The site considered here mixes small hydrophobic side chains and exposed backbone with charged residues, most of them acidic. A binder has to cover the nonpolar patches without stranding polar groups that would otherwise be solvated by water. The target was an alpha fucosidase A-like C-terminal domain-containing protein from Microbacteriaceae, possibly a single domain of it, and the binder was a nanobody (VHH).

Target sequence: MLLGSDDETLTVLPALPSVWARGAVTGLRARGGLVVDRLEWSPGRASLTVRRVPGAEWLVPADGTRLRTPRDAVPRVDGREVSGGLAIGTEPVRVDVEWRD

Starting nanobody sequence: QVQLVESGGGLVQAGGSLRLSCAASGRTFSSFGMGWFRQAQGKEREFVATIYWDGGKTYYTNSVKGRFTISRDDATNTVYLQMNSLKPEDTAIYYCAAATAFPLDRYDDASWYLYWGQGTQVTVSS

Here is the predicted structure of the unmutated complex.
């Protein structure tokens, strides 16, 4: 499983098989009207581009979207660390995660 | 890319009112959370107000609560700041700004706003 989601949470690489040390996928759908246009990973890192589909405002979680990451690493959105709920609009934003093996 | 252009600034007596407008061009306006910031001469830029993408949530700095109202009209790609009961301390250049995302506890952090207008001067005389 490369992406987990519920109404409040987007989970990055929750169950990455060890034989998939690096890879990329496109067009993943998530709850709340979120689309991950691209998710790519390599040892100790992942990058994804996420946006909300236009017209899905009624699916917006009350407290934004919480990002869950490998080893609970603090994600960076457009280069800045995020530790709470994230308000994501319809324009793509880049999320980067780095962790130690 | 989006361009933001503010208008509606000027000179006004204390206790008066002004309505600032910010027109956006380029991209669909509904794609942005919109905010107003201000900078008085010799001071750091400070947060004034922000409004969510869907217009459902608004946030204000404490010094303007009850006096200023932010609103948006996505059909015309315009955000407004209605400023009532103006005080000399409100004198500043007012900037319109747009964000594609922000943490909910950082809506007042200017660094999360990616696009900025040129600003409009508001001067409140005593």
């Amino acid at each position: 499983m490369l992406l987990g989601s519920d109404d409040e949470t987007l989970t990055v690489l929750p169950a990455l098989p060890s034989v998939w040390a690096r890879g990329a996928v496109t067009g993943l759908r998530a709850r709340g009207g979120l689309v991950v246009d691209r998710l790519e990973w390599s040892p100790g890192r992942a990058s994804l581009t996420v946006r909300r589909v236009p017209g899905a405002e009624w699916l917006v979680p009350a407290d934004g979207t919480r990002l869950r990451t490998p080893r609970d690493a603090v994600p960076r959105v457009d280069g800045r660390e995020v530790s709470g709920g994230l308000a994501i609009g319809t324009e793509p934003v880049r999320v980067d995660v780095e962790w130690r093996d | 890319q989006v361009q933001l252009v503010e208008s509606g600034g000027g000179l006004v007596q204390a206790g008066g009112s002004l309505r600032l407008s910010c027109a956006a061009s380029g991209r669909t306006f509904s794609s942005f959370g919109m905010g107003w910031f201000r900078q008085a001469q010799g001071k750091e830029r400070e947060f004034v107000a922000t409004i969510y993408w869907d217009g459902g949530k608004t946030y204000y700095t404490n010094s303007v609560k009850g006096r200023f109202t932010i609103s948006r009209d996505d059909a015309t790609n315009t955000v407004y700041l209605q400023m009532n009961s103006l005080k000399p301390e409100d004198t500043a250049i007012y900037y319109c700004a747009a964000a594609t995302a922000f943490p909910l506890d950082r809506y007042d952090d200017a660094s999360w706003y990616l696009y900025w207008g040129q600003g409009t001067q508001v001067t409140v005389s005593s």

None of these nanobodies was made or assayed; all structures and binding effects were computed. Numbering is sequential along each chain and follows no antibody scheme. Each mutant was compared with the parent sequence, meaning the best design at that point, whose contacts varied somewhat between models.

## Mutant 1: F102→V

When F102→V was introduced into CDR3, predicted binding to the target was left essentially unchanged. F102 had rested against target A87 and shared a main-chain hydrogen bond with it, and valine kept only the hydrogen bond. Elsewhere, binder Y52, W53 and K57 gained contacts with target A87, E57 and A62, respectively, which may have offset the loss of the ring. The swap was not kept.

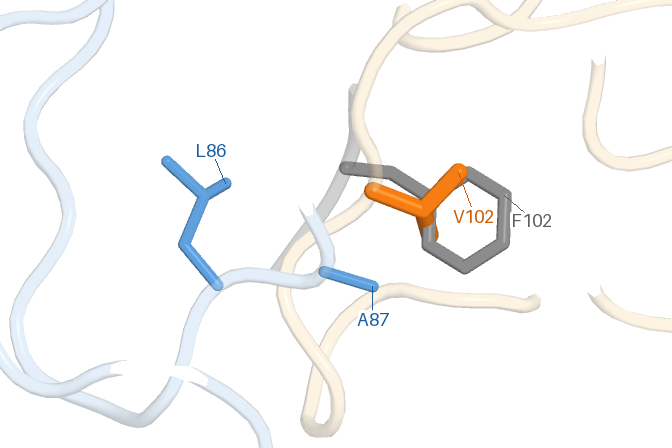
F102→V beside target L86 and A87, with the old side chain in gray, the new one in orange and target residues in blue. Each close-up shows one of several predicted models, with close polar atoms joined by dashes; the description keeps to bonds found in a majority of the models.

## Mutant 2: S30→A

Binding under the CDR1 swap S30→A was predicted to be preserved. The serine had no persistent contact with the target, and alanine only grazed target T90, while binder Y52 gained a contact with target A87. The hydroxyl apparently contributed little in this background, and the parent sequence stayed as it was.

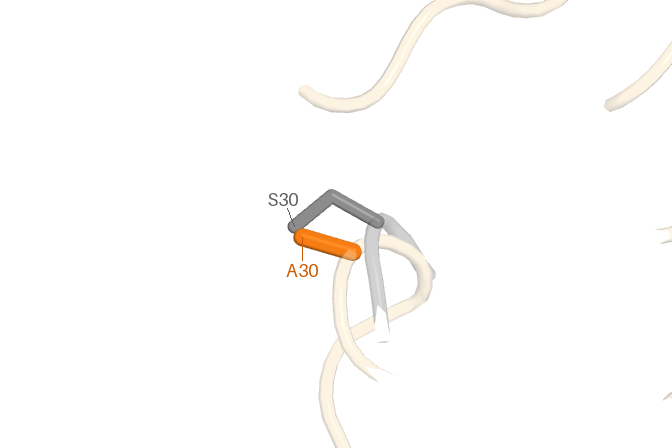
S30→A, with no target residue near enough to be drawn.

## Mutant 3: D54→E

D54→E, applied to CDR2, yielded a binder computed to be equivalent to the parent sequence. Neither acid engaged the target steadily, although neighboring binder W53 gained a contact with target I88. The extra methylene lengthened the side chain without changing its charge or finding it a partner. D54 was retained.

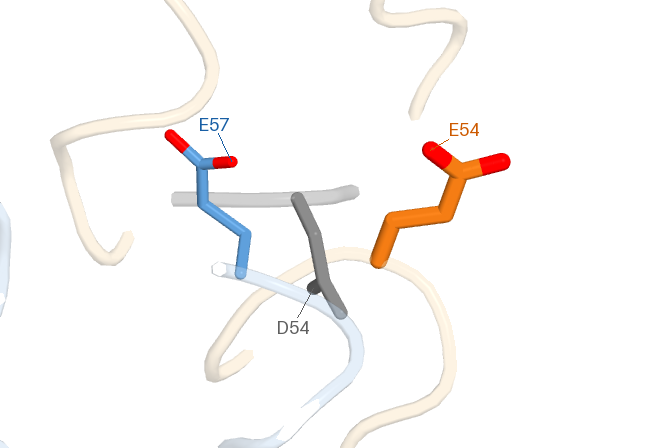
D54→E near target E57.

## Mutant 4: F102→Y

When F102→Y was introduced into the parent sequence, predicted binding improved. Tyrosine preserved both the main-chain hydrogen bond and the packing with target A87. Its hydroxyl had no evident partner, and the new contacts arose elsewhere, between binder W53 and target E57 and between binder L104 and target G64. The gain may therefore have come from the way the loops settled on the surface. Y102 was carried forward.

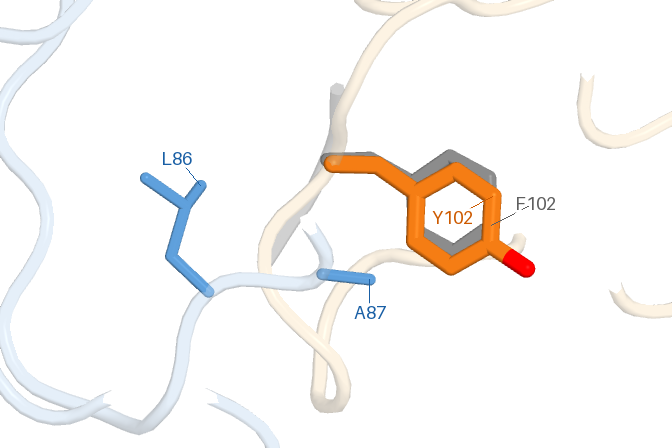
F102→Y with target L86 and A87.

## Mutant 5: K57→R

Modelled binding was maintained under K57→R in CDR2. Lysine had lain against target A62 and hydrogen-bonded to its backbone, whereas arginine bonded to the backbone of target V60 and P61. Binder R27 and A101 also picked up contacts with target E91 and V93, respectively. Exchanging one cationic donor for another along the same target loop seemed an even trade, and K57 stayed.

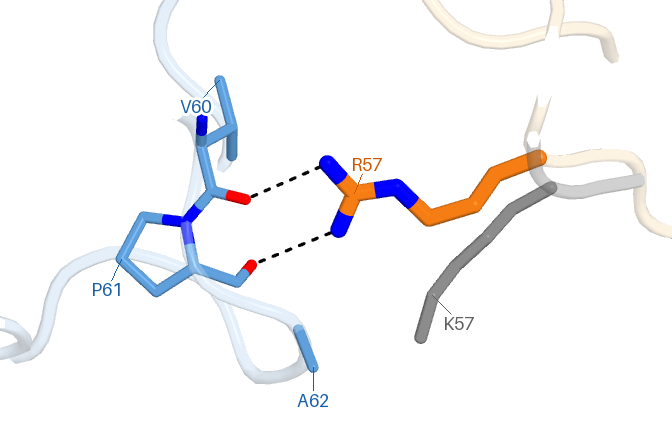
K57→R alongside target V60, P61 and A62.

## Mutant 6: S31→E

S31→E, applied to CDR1, yielded a looser predicted binder. Serine had hydrogen-bonded to target T90, but the mutant could not be placed reliably on the target, so its contacts were unknown. Glutamate plausibly disrupted that short-range bond and brought a negative charge close to target E91. The swap was discarded.

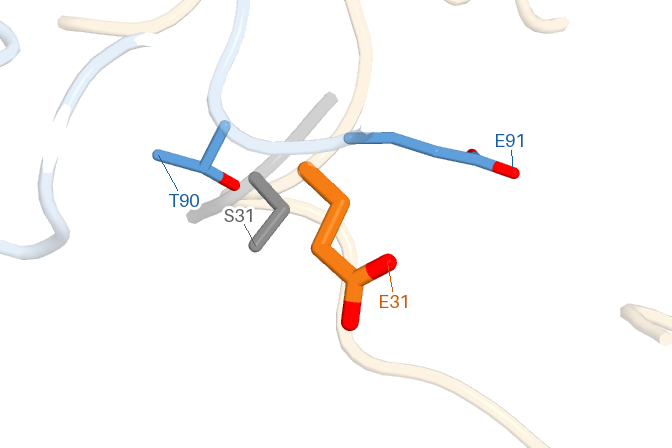
S31→E with target T90 and E91.

## Mutant 7: W112→V

When W112→V was introduced into CDR3, predicted binding was greatly weakened. The tryptophan had packed against target V77, R80 and V82, where the valines and the aliphatic part of the arginine offer a surface suited to a broad ring. No dependable bound structure emerged for the mutant. Valine, although hydrophobic, was probably too small to span this patch, and W112 was retained.

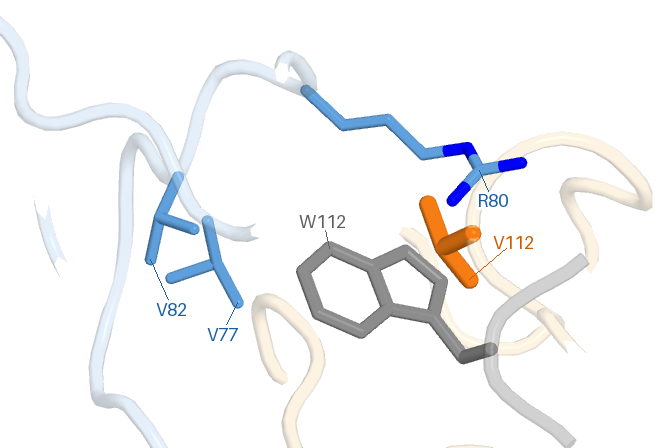
W112→V with target V77, R80 and V82.

## Mutant 8: W112→F

Computed binding was impaired under W112→F, though less severely than with valine. The modelled complex was too uncertain to show whether phenylalanine kept any of the indole's contacts with target V77, R80 and V82. The milder loss suggested that a smaller aromatic ring could substitute only in part. The parent sequence was unchanged.

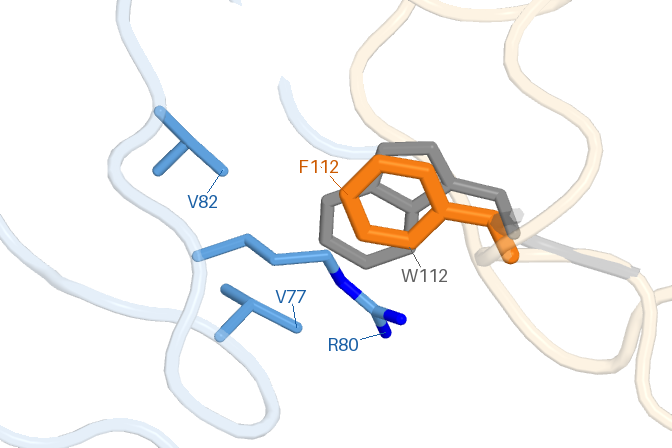
W112→F shown with target V77, R80 and V82.

## Mutant 9: W112→D

W112→D, applied to the same parent sequence, yielded a far looser predicted binder, with no well-defined position on the target. Aspartate could in principle pair with target R80, but it offers little nonpolar surface to replace the indole against target V77 and V82, and it is costly to desolvate. This swap was also rejected.

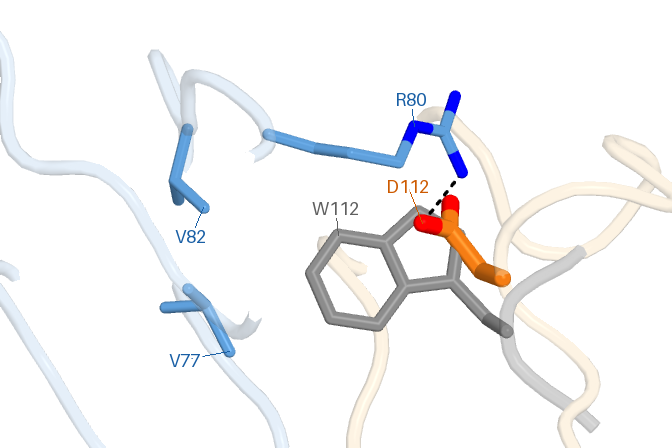
W112→D and target residues V77, R80 and V82.

## Mutant 10: L104→I

When L104→I was introduced into CDR3, modelled binding improved. Leucine had touched target D63, G64 and A87, whereas isoleucine lay against D63 and G85 and kept the main-chain hydrogen bond to G85. Binder Y52 gained a hydrogen bond to the backbone of target P61 and a contact with A87, while binder P103 lost its contact with target L86. Because β-branched residues favor an extended backbone, isoleucine may have steadied the pairing with the target. I104 joined Y102 in the parent sequence.

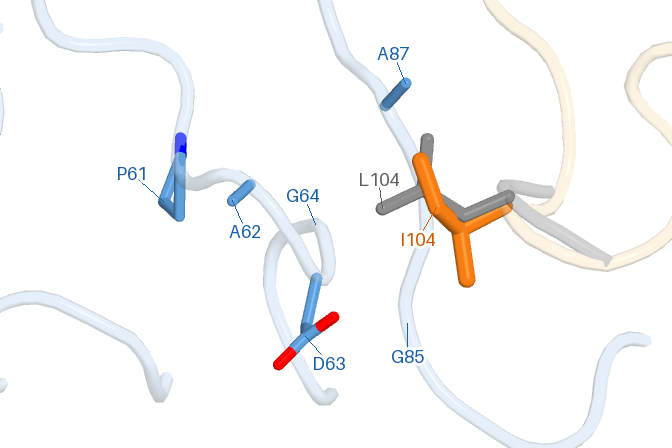
L104→I among target P61, A62, D63, G64, G85 and A87.

## Mutant 11: K57→N

Binding under K57→N was predicted to be preserved. The lysine's hydrogen bond to the backbone of target A62 was lost, and the shorter asparagine merely brushed that residue. Together with the arginine mutant, this implied that neither the bond nor the positive charge was essential at this CDR2 position. The swap was not adopted.

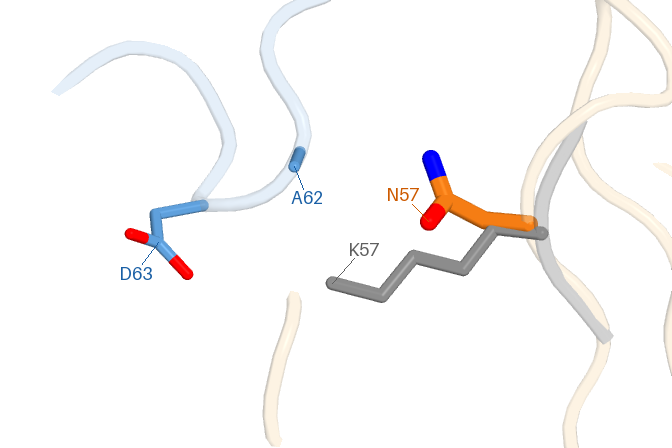
K57→N near target A62 and D63.

## Mutant 12: Y102→D

Y102→D, applied to CDR3, yielded a binder expected to be much looser. Tyrosine had packed against target A87 and paired with its backbone, whereas the mutant had no trustworthy binding geometry. Loss of the ring alone was an unlikely explanation, since valine had been tolerated in the starting design. More probably, a carboxylate was poorly accommodated against this nonpolar stretch of strand. Y102 was kept.

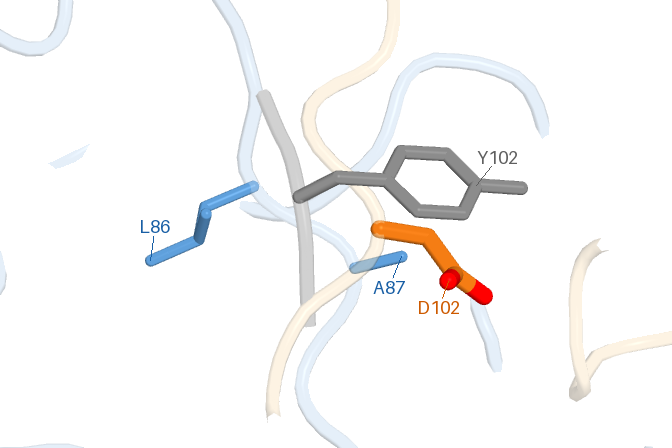
Y102→D with target L86 and A87.

## Mutant 13: Y102→H

When Y102→H was introduced, predicted binding was again sharply weakened. The mutant could not be positioned with confidence, leaving the fate of the contacts with target A87 unresolved. Histidine is aromatic, but its ring is much more polar than that of tyrosine or phenylalanine. The variants at this position together pointed to a need for nonpolar surface next to target A87. Tyrosine remained.

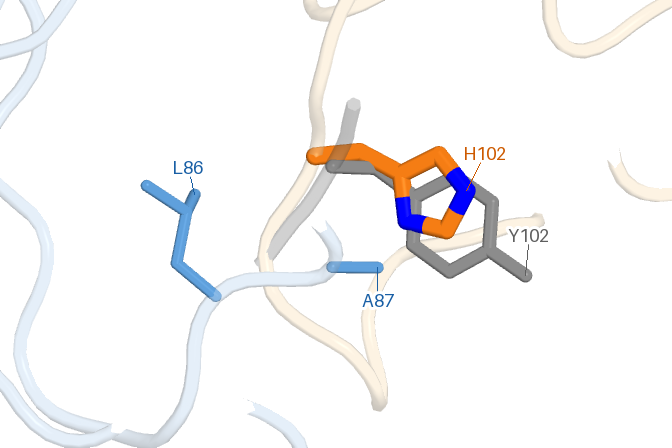
Y102→H shown with target L86 and A87.

## Mutant 14: D54→N

Computed binding improved under D54→N in CDR2. In this parent sequence the aspartate rested against target W58, whereas asparagine made only glancing contact with target E57, W58 and V60, so the contacts did not explain the gain. Removing a negative charge near target E57 may have relieved repulsion, which would also fit the neutral result of the charge-preserving glutamate swap. N54 was carried forward.

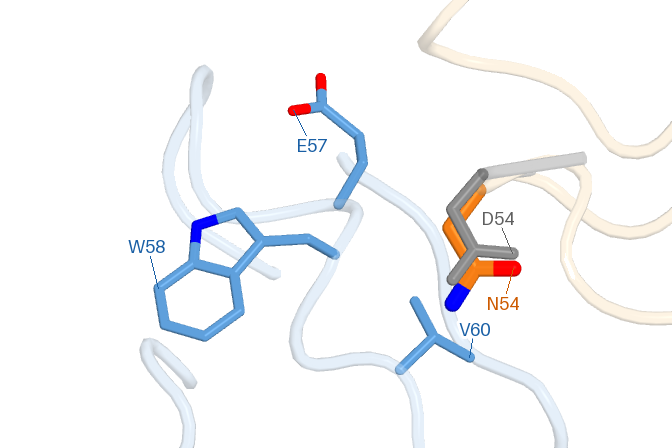
D54→N near target E57, W58 and V60.

## Mutant 15: T100→R

T100→R, applied to CDR3, yielded a tighter predicted binder. Arginine kept the threonine's main-chain hydrogen bond with target G89 and its packing against E91. It added a salt bridge to target D78 and a hydrogen bond to the backbone of target P92. The long cationic side chain probably helped by reaching partners beyond the range of threonine while leaving the existing pairing intact. R100 entered the parent sequence.

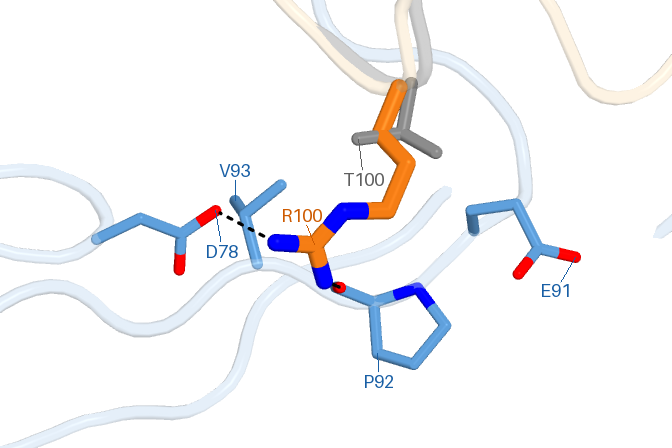
T100→R with target D78, E91, P92 and V93.

## Mutant 16: I104→S

Predicted binding was impaired under I104→S in CDR3. Serine retained the main-chain bond to target G85 and the contact with D63, and added a hydrogen bond to the D63 backbone, but lost the packing against G64 and G85. Binder Y52 lost its bond to target P61, and binder K57 disengaged from target A62, although binder R100 gained a contact with target V93. Aliphatic bulk here may thus have helped to seat CDR2 as well as CDR3. I104 was retained.

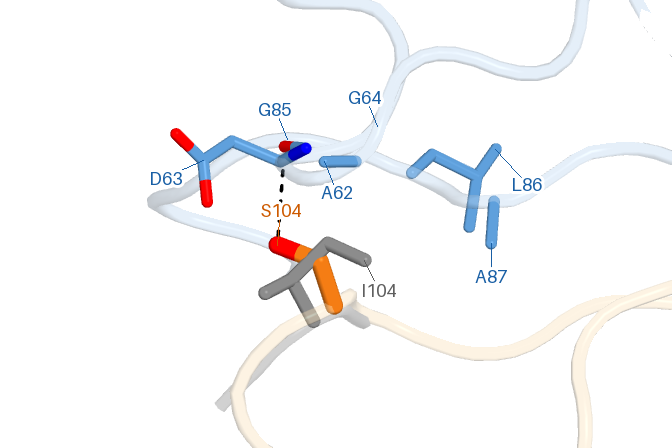
I104→S among target A62, D63, G64, G85, L86 and A87.

## Final design and interface preferences

The best design carried D54→N/T100→R/F102→Y/L104→I. It was predicted to bind far better than the starting nanobody, and its interface was modelled with moderate confidence.

Final nanobody sequence: QVQLVESGGGLVQAGGSLRLSCAASGRTFSSFGMGWFRQAQGKEREFVATIYWNGGKTYYTNSVKGRFTISRDDATNTVYLQMNSLKPEDTAIYYCAAARAYPIDRYDDASWYLYWGQGTQVTVSS

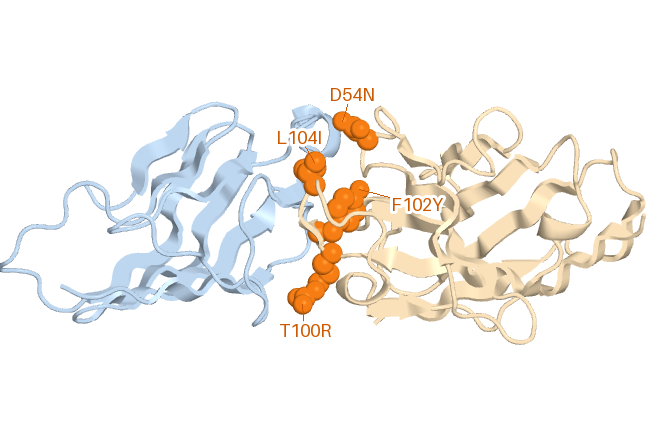
The whole final complex, with the target in pale blue, the binder in pale orange and side chains that differ from the start as orange spheres.

The predictions favored an interface carried by CDR3, with the main chain of binder positions 100, 102 and 104 hydrogen-bonded to target G89, A87 and G85, respectively. The preferred side chains were arginine at 100 to reach target D78, tyrosine at 102 to cover target A87, and isoleucine at 104 against target D63, G64 and G85. Binder position 112 called for tryptophan over target V77, R80 and V82. Around this core, the models favored serine at binder position 31, bonded to target T90, and a neutral amide at binder position 54, while positions 30 and 57 tolerated the swaps tried.

The predictions argued against acidic side chains at binder positions 31, 54, 102 and 112, histidine at 102, a small polar residue at 104, and smaller substitutes for the indole at 112.